A protein surface that mixes an open strand edge with hydrophobic and charged side chains poses a double problem: a binder must satisfy backbone hydrogen bonds while fitting the varied chemistry around them. The target here, WD repeat-containing protein 73 from Colubroidea (possibly a single domain of it), offered such a site to a 65-residue minibinder.

Target sequence: MDSLRLYNDLHLFELPGPTRVIEWIGDQRICVAAYENGSTNEILQLLLPPRLLAKQNKGLCPERDFKVERGGICDRPIYRLKHVPGTSLLVTSGPPDSGLQVWCMEPDETDMIKLLSVISPTKTEDTSWSKIATSCAKPACVLHGQRISNLQMTEIESEKSLWVAGRQFV

Starting binder: MKVYEARDLDGKIVYLSEEEVKELEEIIKERKKSNGPYLMILRKGDTIIYIRVSPNGLDVKYREN

The two are predicted to dock like this:
């Protein structure tokens, strides 16, 4: 009844400051965003330590550090970040309004997460930042709003509103 | 019976026993070097979970049976 083996792959990563957003990208990668200091609104893509194949007879390699693979600078606080599964797209949300930002993590010769597009703020009385959820359907969509009564579905590439709560769409 | 809720990387709930939480808290006491926030990532069986760690301990939610 000893459970010590359950934690063979335990990693403890010190964060540079308060982090509200953690999003699994897959393939041993996560995205994190800091939001508390308005002067450093960063999105970081981290590679978790590789699954070390410590079956070799030599001592462990000291590869315990998370690696920052790429990053992006956001001009607003990031309160939500969601990956669009099966793509290199991220969607972020944060004050001062309900607009969303779409980012590309596509591997290229730069180490940048690049702002690709902006989904304009909704024209409602509630102008606060939106909660978001992404869809793996094709084409890629994001569900966004502040509450159930004002949710909206938007197609990411076209920025077309497909569905709005309280209104009927086809 | 006392259980605690954590999340896997997909956001699904993973349950930890009180004994598991105590064990993780001991590991943190031995390994942390500052009062700064940490992210703990660990494997439980085939599931990878993450737990935020504050100066007050593990960010896990108590659940009654």
């Amino acid at each position: 009844m000893d459970s010590l083996r359950l934690y063979n792959d335990l990693h403890l990563f010190e964060l540079p400051g308060p982090t509200r957003v953690i999003e699994w990208i897959g393939d041993q990668r996560i995205c994190v965003a800091a939001y508390e200091n308005g002067s450093t609104n960063e999105i970081l893509q981290l590679l978790l330590p590789p699954r070390l194949l410590a079956k070799q007879n030599k001592g462990l390699c000291p590869e315990r550090d998370f690696k920052v693979e790429r990053g992006g600078i956001c001009d607003r606080p990031i309160y939500r970040l969601k990956h669009v599964p099966g793509t290199s797209l991220l969607v972020t949300s944060g004050p001062p309004d309900s607009g969303l930002q779409v980012w590309c993590m596509e591997p290229d010769e730069t180490d940048m997460i690049k702002l690709l597009s902006v989904i304009s703020p909704t024209k409602t009385e509630d102008t606060s930042w939106s909660k978001i959820a992404t869809s793996c359907a094709k084409p890629a969509c994001v569900l966004h709003g502040q509450r159930i009564s004002n949710l909206q579905m938007t197609e990411i590439e076209s920025e077309k509103s497909l569905w709005v709560a309280g209104r009927q769409f086809v | 019976m006392k259980v605690y809720e954590a999340r896997d990387l997909d956001g699904k709930i993973v349950y930890l026993s009180e004994e598991e939480v105590k064990e993780l808290e001991e590991i943190i006491k031995e390994r942390k070097k500052s009062n700064g926030p940490y992210l703990m990532i660990l494997r439980k069986g085939d599931t990878i979970i993450y737990i935020r760690v504050s100066p007050n301990g593990l960010d896990v939610k108590y659940r009654e049976n």

All structures and binding effects described here came from computational prediction, not from experiment.

At the start, binder strand 3 paired with the target backbone, Leu39 with target Phe13 and Ile41 with target His11. Binder helix 1 lay against target Leu4, Tyr7, Leu10 and Leu12, while strand 4 reached target Ile22.

## Variant 1: Leu24Lys + Leu39Lys

The Leu24Lys + Leu39Lys variant's affinity was estimated to be far lower than that of the starting design. Binder Leu24 in helix 1 had rested on target Tyr7, and Leu39 in strand 3 on target Leu15 and Ile22. With both lysines, no reliable complex emerged. Burying charge in hydrophobic contacts was the likely cost, and the starting binder remained the working design.

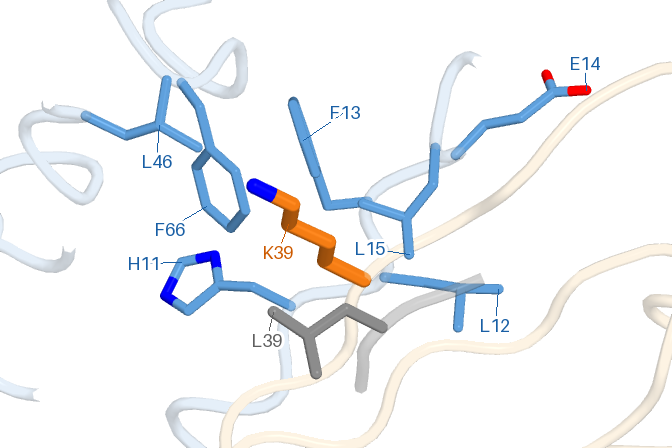
Leu39Lys laid onto the earlier pose near target Phe13, Leu15 and Phe66, with the old side chain gray, the new one orange and target residues blue. Here and below, any dashes link polar atoms that lie close in one sampled model; a bond that most other predictions lack is treated as absent in the text.

## Variant 2: Leu9Arg + Leu42Phe

Leu9Arg + Leu42Phe improved predicted target engagement. At binder loop position 9, arginine lay against target Trp24 as leucine had. In strand 3, Phe42 kept the contact with target Leu10 but lost that with Tyr7. These contacts did not explain the gain. Both edits entered the working design.

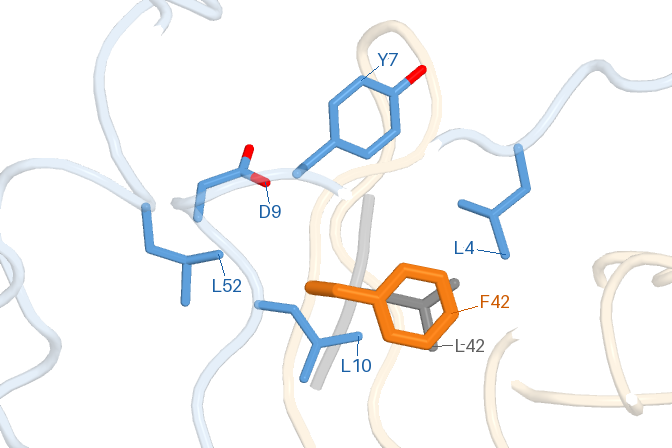
Leu42Phe near target Tyr7, Asp9 and Leu10.

## Variant 3: Glu20Trp + Leu24Val

Glu20Trp + Leu24Val, both in helix 1, was expected to lower affinity. Binder Glu20 had lacked a steady partner, and Leu24 by now only grazed target Leu10. Trp20 reached target Ser3 and Leu4, and Val24 also met Leu4. The added contacts left the decline unexplained, although valine's poor helix propensity may have contributed. Neither edit was kept.

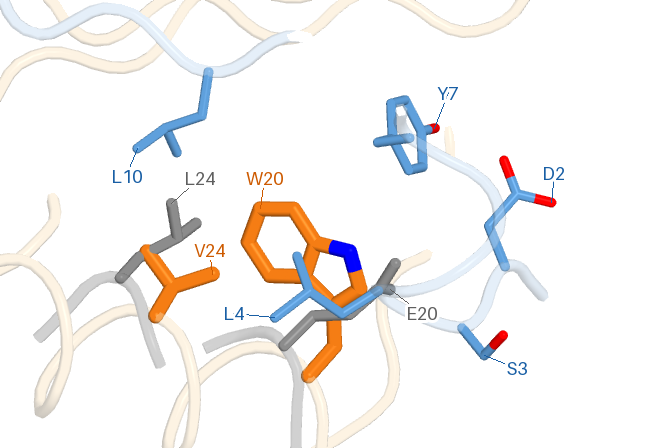
Glu20Trp + Leu24Val near target Ser3, Leu4 and Leu10.

## Variant 4: Arg9Tyr + Gly36His

Affinity with Arg9Tyr + Gly36His was estimated to fall far below that of the working design. Of these binder loop residues, Arg9 had leaned on target Trp24 and Gly36 had brushed target Glu14. The variant could not be placed with confidence and was dropped. The loop may have needed glycine's backbone freedom, but losing arginine could also have mattered.

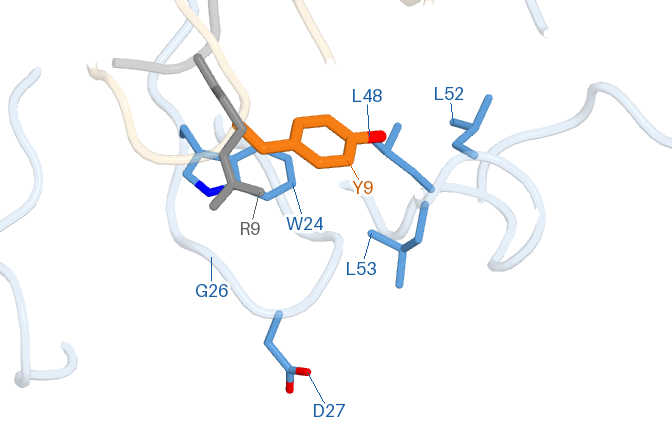
Arg9Tyr near target Trp24 and Asp27.

## Variant 5: Arg31Glu + Thr47Lys

The computed effect of Arg31Glu + Thr47Lys on engagement was an improvement. In helix 1, Arg31 had hydrogen-bonded to the backbone of target Leu10; Glu31 instead met target Leu60 and formed a salt bridge with target Arg64. Position 47 in strand 4 had no steady contact before or after. Charge pairing was a plausible explanation, though the two edits were not separated. Both were carried forward.

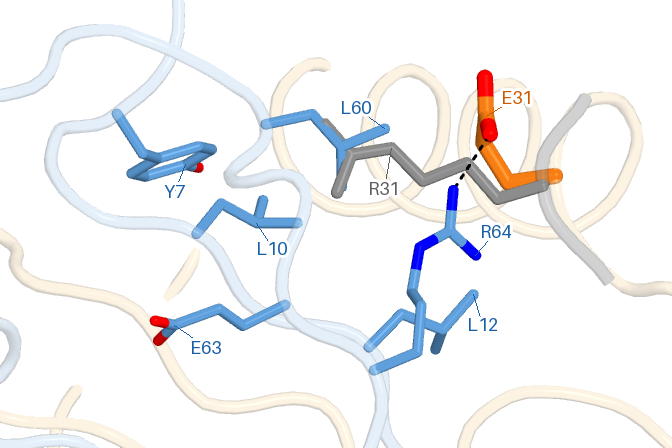
Arg31Glu near target Leu10, Leu60 and Arg64.

## Variant 6: Arg9Leu + Glu23Asp

Arg9Leu + Glu23Asp was expected to lower affinity sharply. In the working design, binder Arg9 now made a salt bridge with target Asp27 and a hydrogen bond to its backbone. Leucine could make neither and retained only the contact with target Trp24. In helix 1, Glu23 had rested on target Leu6, which the shorter aspartate scarcely reached. Either loss could have contributed, and the pair was discarded.

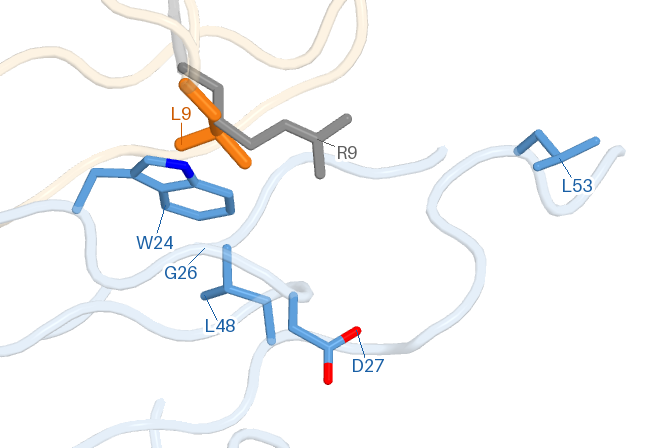
Arg9Leu near target Trp24 and Asp27.

## Variant 7: Gly36Arg + Leu39Ser

The Gly36Arg + Leu39Ser variant's estimated affinity was far lower than the working design's. Binder Leu39 had sat among target Leu15, Ile22 and Phe66, while Gly36 lay just within reach of target Glu14. No dependable binding arrangement was found. A small, polar serine probably left that hydrophobic patch unfilled, though replacing the loop glycine may also have hurt. Neither edit was retained.

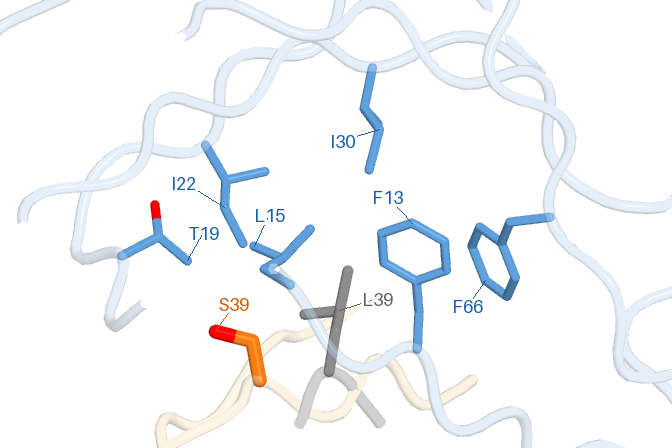
Leu39Ser near target Leu15, Ile22 and Phe66.

## Variant 8: Met40Ala + Tyr50His

With Met40Ala + Tyr50His, modelled engagement improved. In strand 4, His50 preserved tyrosine's contacts with target Ile22 and Trp24 and added a hydrogen bond to Trp24. In strand 3, Met40 had pressed against target Leu12, whereas alanine only skimmed that strand. Binder Leu39 gained target Ile30, while Glu31 lost its salt bridge. A compact polar ring and less bulk on the paired strand may have allowed a closer fit. Both edits joined the working design.

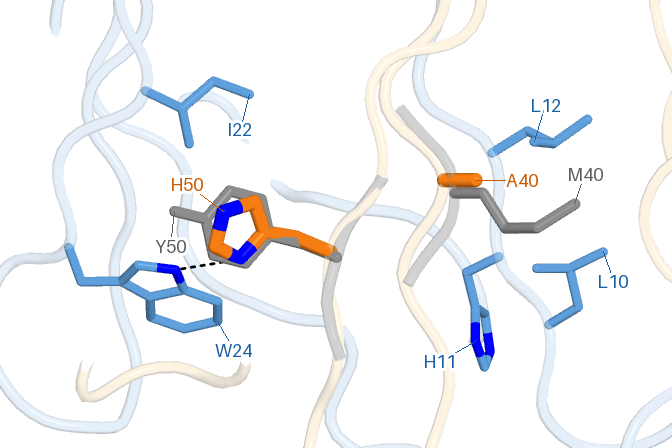
Met40Ala + Tyr50His near target Leu12, Ile22 and Trp24.

## Variant 9: Leu24Lys + Ile48Arg

Leu24Lys + Ile48Arg was expected to weaken binding greatly. Binder Leu24 had contacted target Leu10, and Ile48 in strand 4 had contacted target Trp24. The variant yielded no trustworthy pose and was set aside. As in variant 1, two hydrophobic contacts had received positive charges, which probably suited them poorly, but neither edit could be blamed alone.

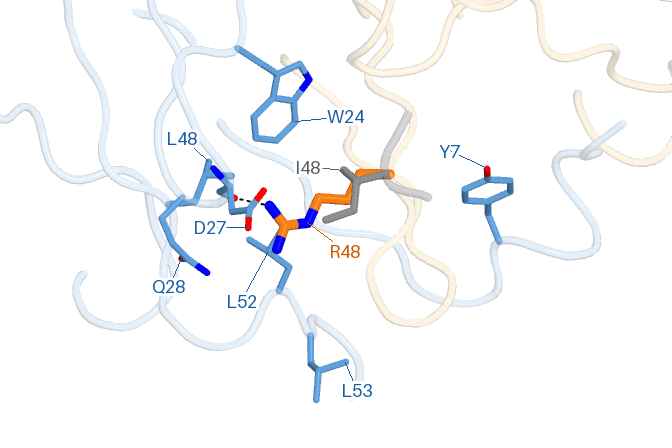
Ile48Arg near target Trp24, Leu48 and Leu52.

## Variant 10: Ile28Trp + Ile48Trp

The affinity of Ile28Trp + Ile48Trp was estimated to be lower than that of the working design. In helix 1, Ile28 had covered target Leu10 and Leu12, but tryptophan only brushed Leu12. Binder Trp48 kept target Trp24 and added Leu52, while binder Ile41 and Arg43 lost their contacts with that leucine. The large rings may have displaced their neighbours, and neither was adopted.

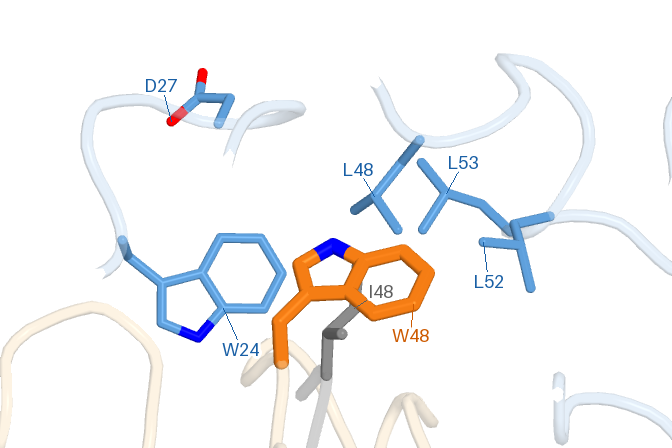
Ile48Trp near target Trp24 and Leu52.

## Variant 11: Ala40Leu + His50Arg

Ala40Leu + His50Arg strongly reduced predicted engagement. Binder Leu40 gained packing against target Leu10 and Leu12, but binder Leu24 and Ile28 lost their respective contacts with those residues, suggesting competition for space. Binder Arg50 stayed on target Ile22 and hydrogen-bonded to its backbone, yet gave up both the packing and the hydrogen bond with target Trp24. The working design kept Ala40 and His50.

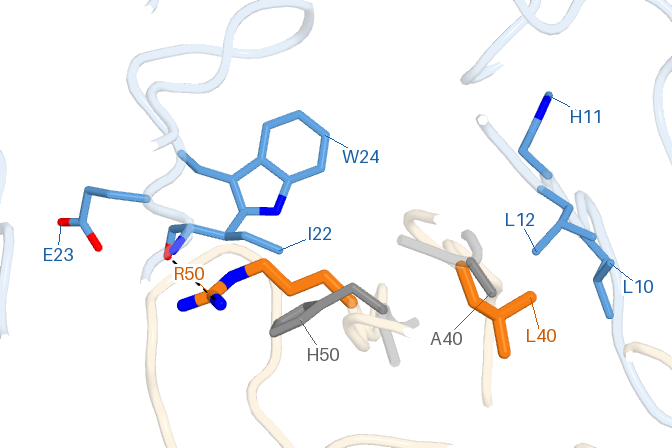
Ala40Leu + His50Arg near target Leu10, Leu12, Ile22 and Trp24.

## Variant 12: Glu20Met + Ile27Tyr

Glu20Met + Ile27Tyr in helix 1 was expected to lower affinity by a wide margin. Binder Glu20 had no regular partner, whereas Ile27 had fitted against target Tyr7 and Leu10. Tyrosine may have been too large there, but the complex was too uncertain to show the cause. Both edits were dropped.

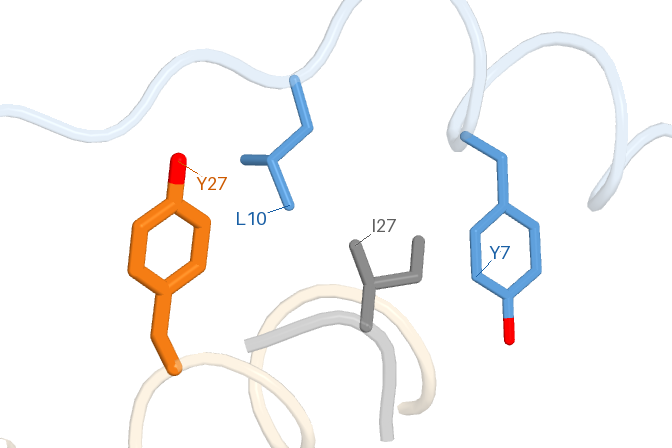
Ile27Tyr laid onto the earlier pose near target Tyr7 and Leu10.

## Variant 13: Ile41Val

The Ile41Val variant's affinity was estimated to be higher than the working design's. This strand 3 residue kept its backbone hydrogen bond with target His11 and its contacts with target Leu52 and Phe66, so no new partner explained the gain. Valine is also beta-branched and suited to strands, and being one carbon smaller it may have fitted more easily. The edit was carried forward.

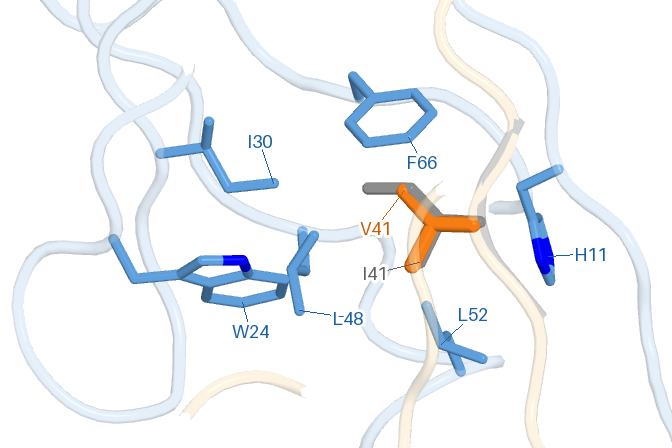
Ile41Val near target His11, Leu52 and Phe66.

## Variant 14: Glu31Arg

With Glu31Arg, computed engagement was comparable to that of the working design. Binder Glu31 by now only grazed target Leu10, Leu12 and Arg64; arginine hydrogen-bonded to the backbone of target Tyr7 and Leu10. With the salt bridge already gone, reversing the charge apparently cost little. Glu31 stayed.

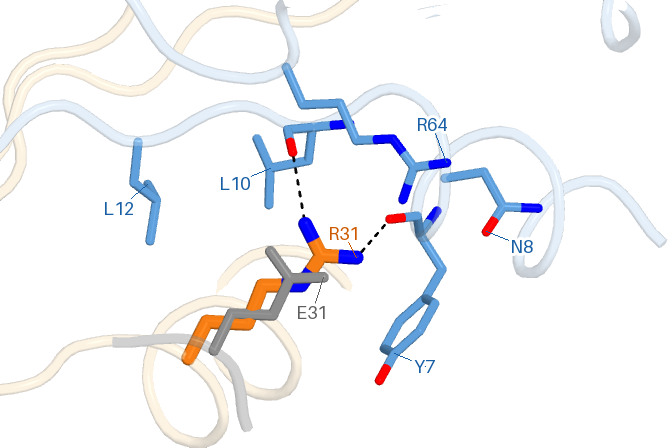
Glu31Arg near target Tyr7, Leu10 and Arg64.

## Variant 15: Glu31Arg + Ser54Thr

Glu31Arg + Ser54Thr was expected to leave affinity about the same. Binder Arg31 again replaced glutamate's faint contacts with hydrogen bonds to the backbone of target Tyr7 and Leu10, but lay near the positive target Arg64, perhaps offsetting them. Binder loop position 54 had no steady contact as either residue. The working design was unchanged.

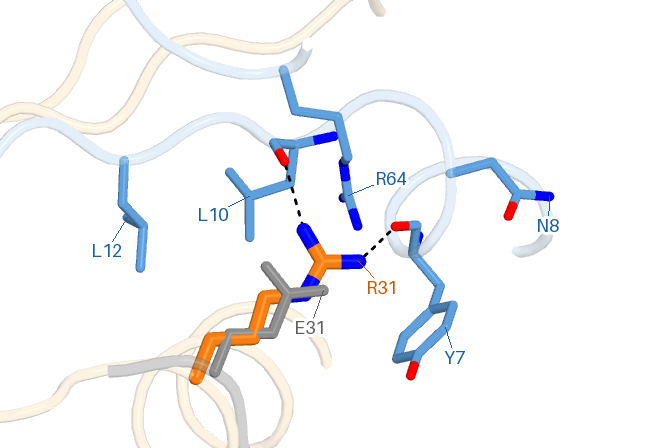
Glu31Arg near target Tyr7, Leu10, Leu12 and Arg64.

## Variant 16: Glu31Arg + Val41Ile

Affinity with Glu31Arg + Val41Ile was estimated to be lower than that of the working design. Binder Arg31 made the same backbone hydrogen bonds and also rested on target Tyr7. Binder Ile41 kept valine's partners and added target Trp24. Since Glu31Arg alone had been neutral, the return to isoleucine was the likely cause, in agreement with variant 13. Neither edit was kept.

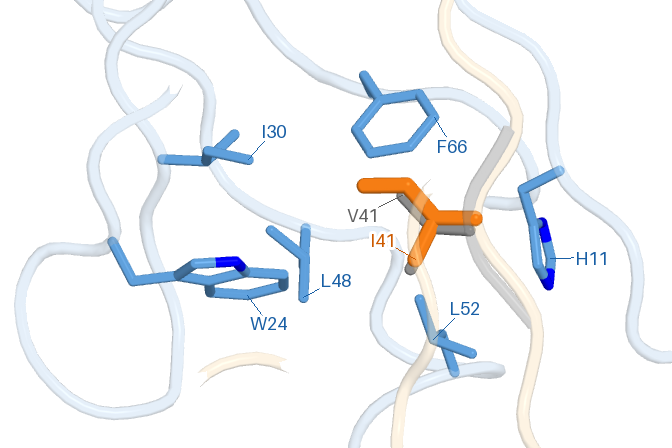
Val41Ile near target His11, Trp24, Leu52 and Phe66.

## The resulting design

The best design overall was variant 13, predicted to bind far better than the start. It carried Leu9Arg + Arg31Glu + Met40Ala + Ile41Val + Leu42Phe + Thr47Lys + Tyr50His.

Final binder: MKVYEARDRDGKIVYLSEEEVKELEEIIKEEKKSNGPYLAVFRKGDKIIHIRVSPNGLDVKYREN

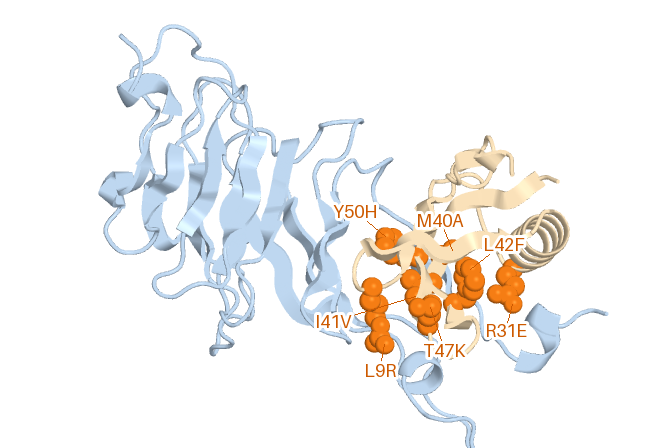
The final complex, with the target pale blue, the binder pale orange and side chains that differ from the start as orange spheres.

## What the target wants

The predictions favored a binder whose Pro37, Leu39 and Val41 paired with the backbone of target Leu15, Phe13 and His11. Leucine suited binder position 39, facing target Leu15, Ile22 and Ile30, and valine outperformed isoleucine at 41, the only gain traced to a single edit. Binder Leu24, Ile27, Ile28, Tyr38 and Phe42 covered the patch formed by target Leu10 and Leu12, with a small alanine at 40 apparently leaving them room.

Around target Trp24, the favored set was a moderately sized hydrophobic residue at binder position 48, a hydrogen-bonding histidine at 50 and an arginine at 9 that also reached target Asp27, although these preferences rested on paired edits. Binder position 31 accepted either glutamate or arginine. The predictions disfavored variants that put a positive charge at binder positions 24, 39 or 48, a serine at 39 or a large aromatic at 27, 28 or 48, as well as those that replaced Gly36.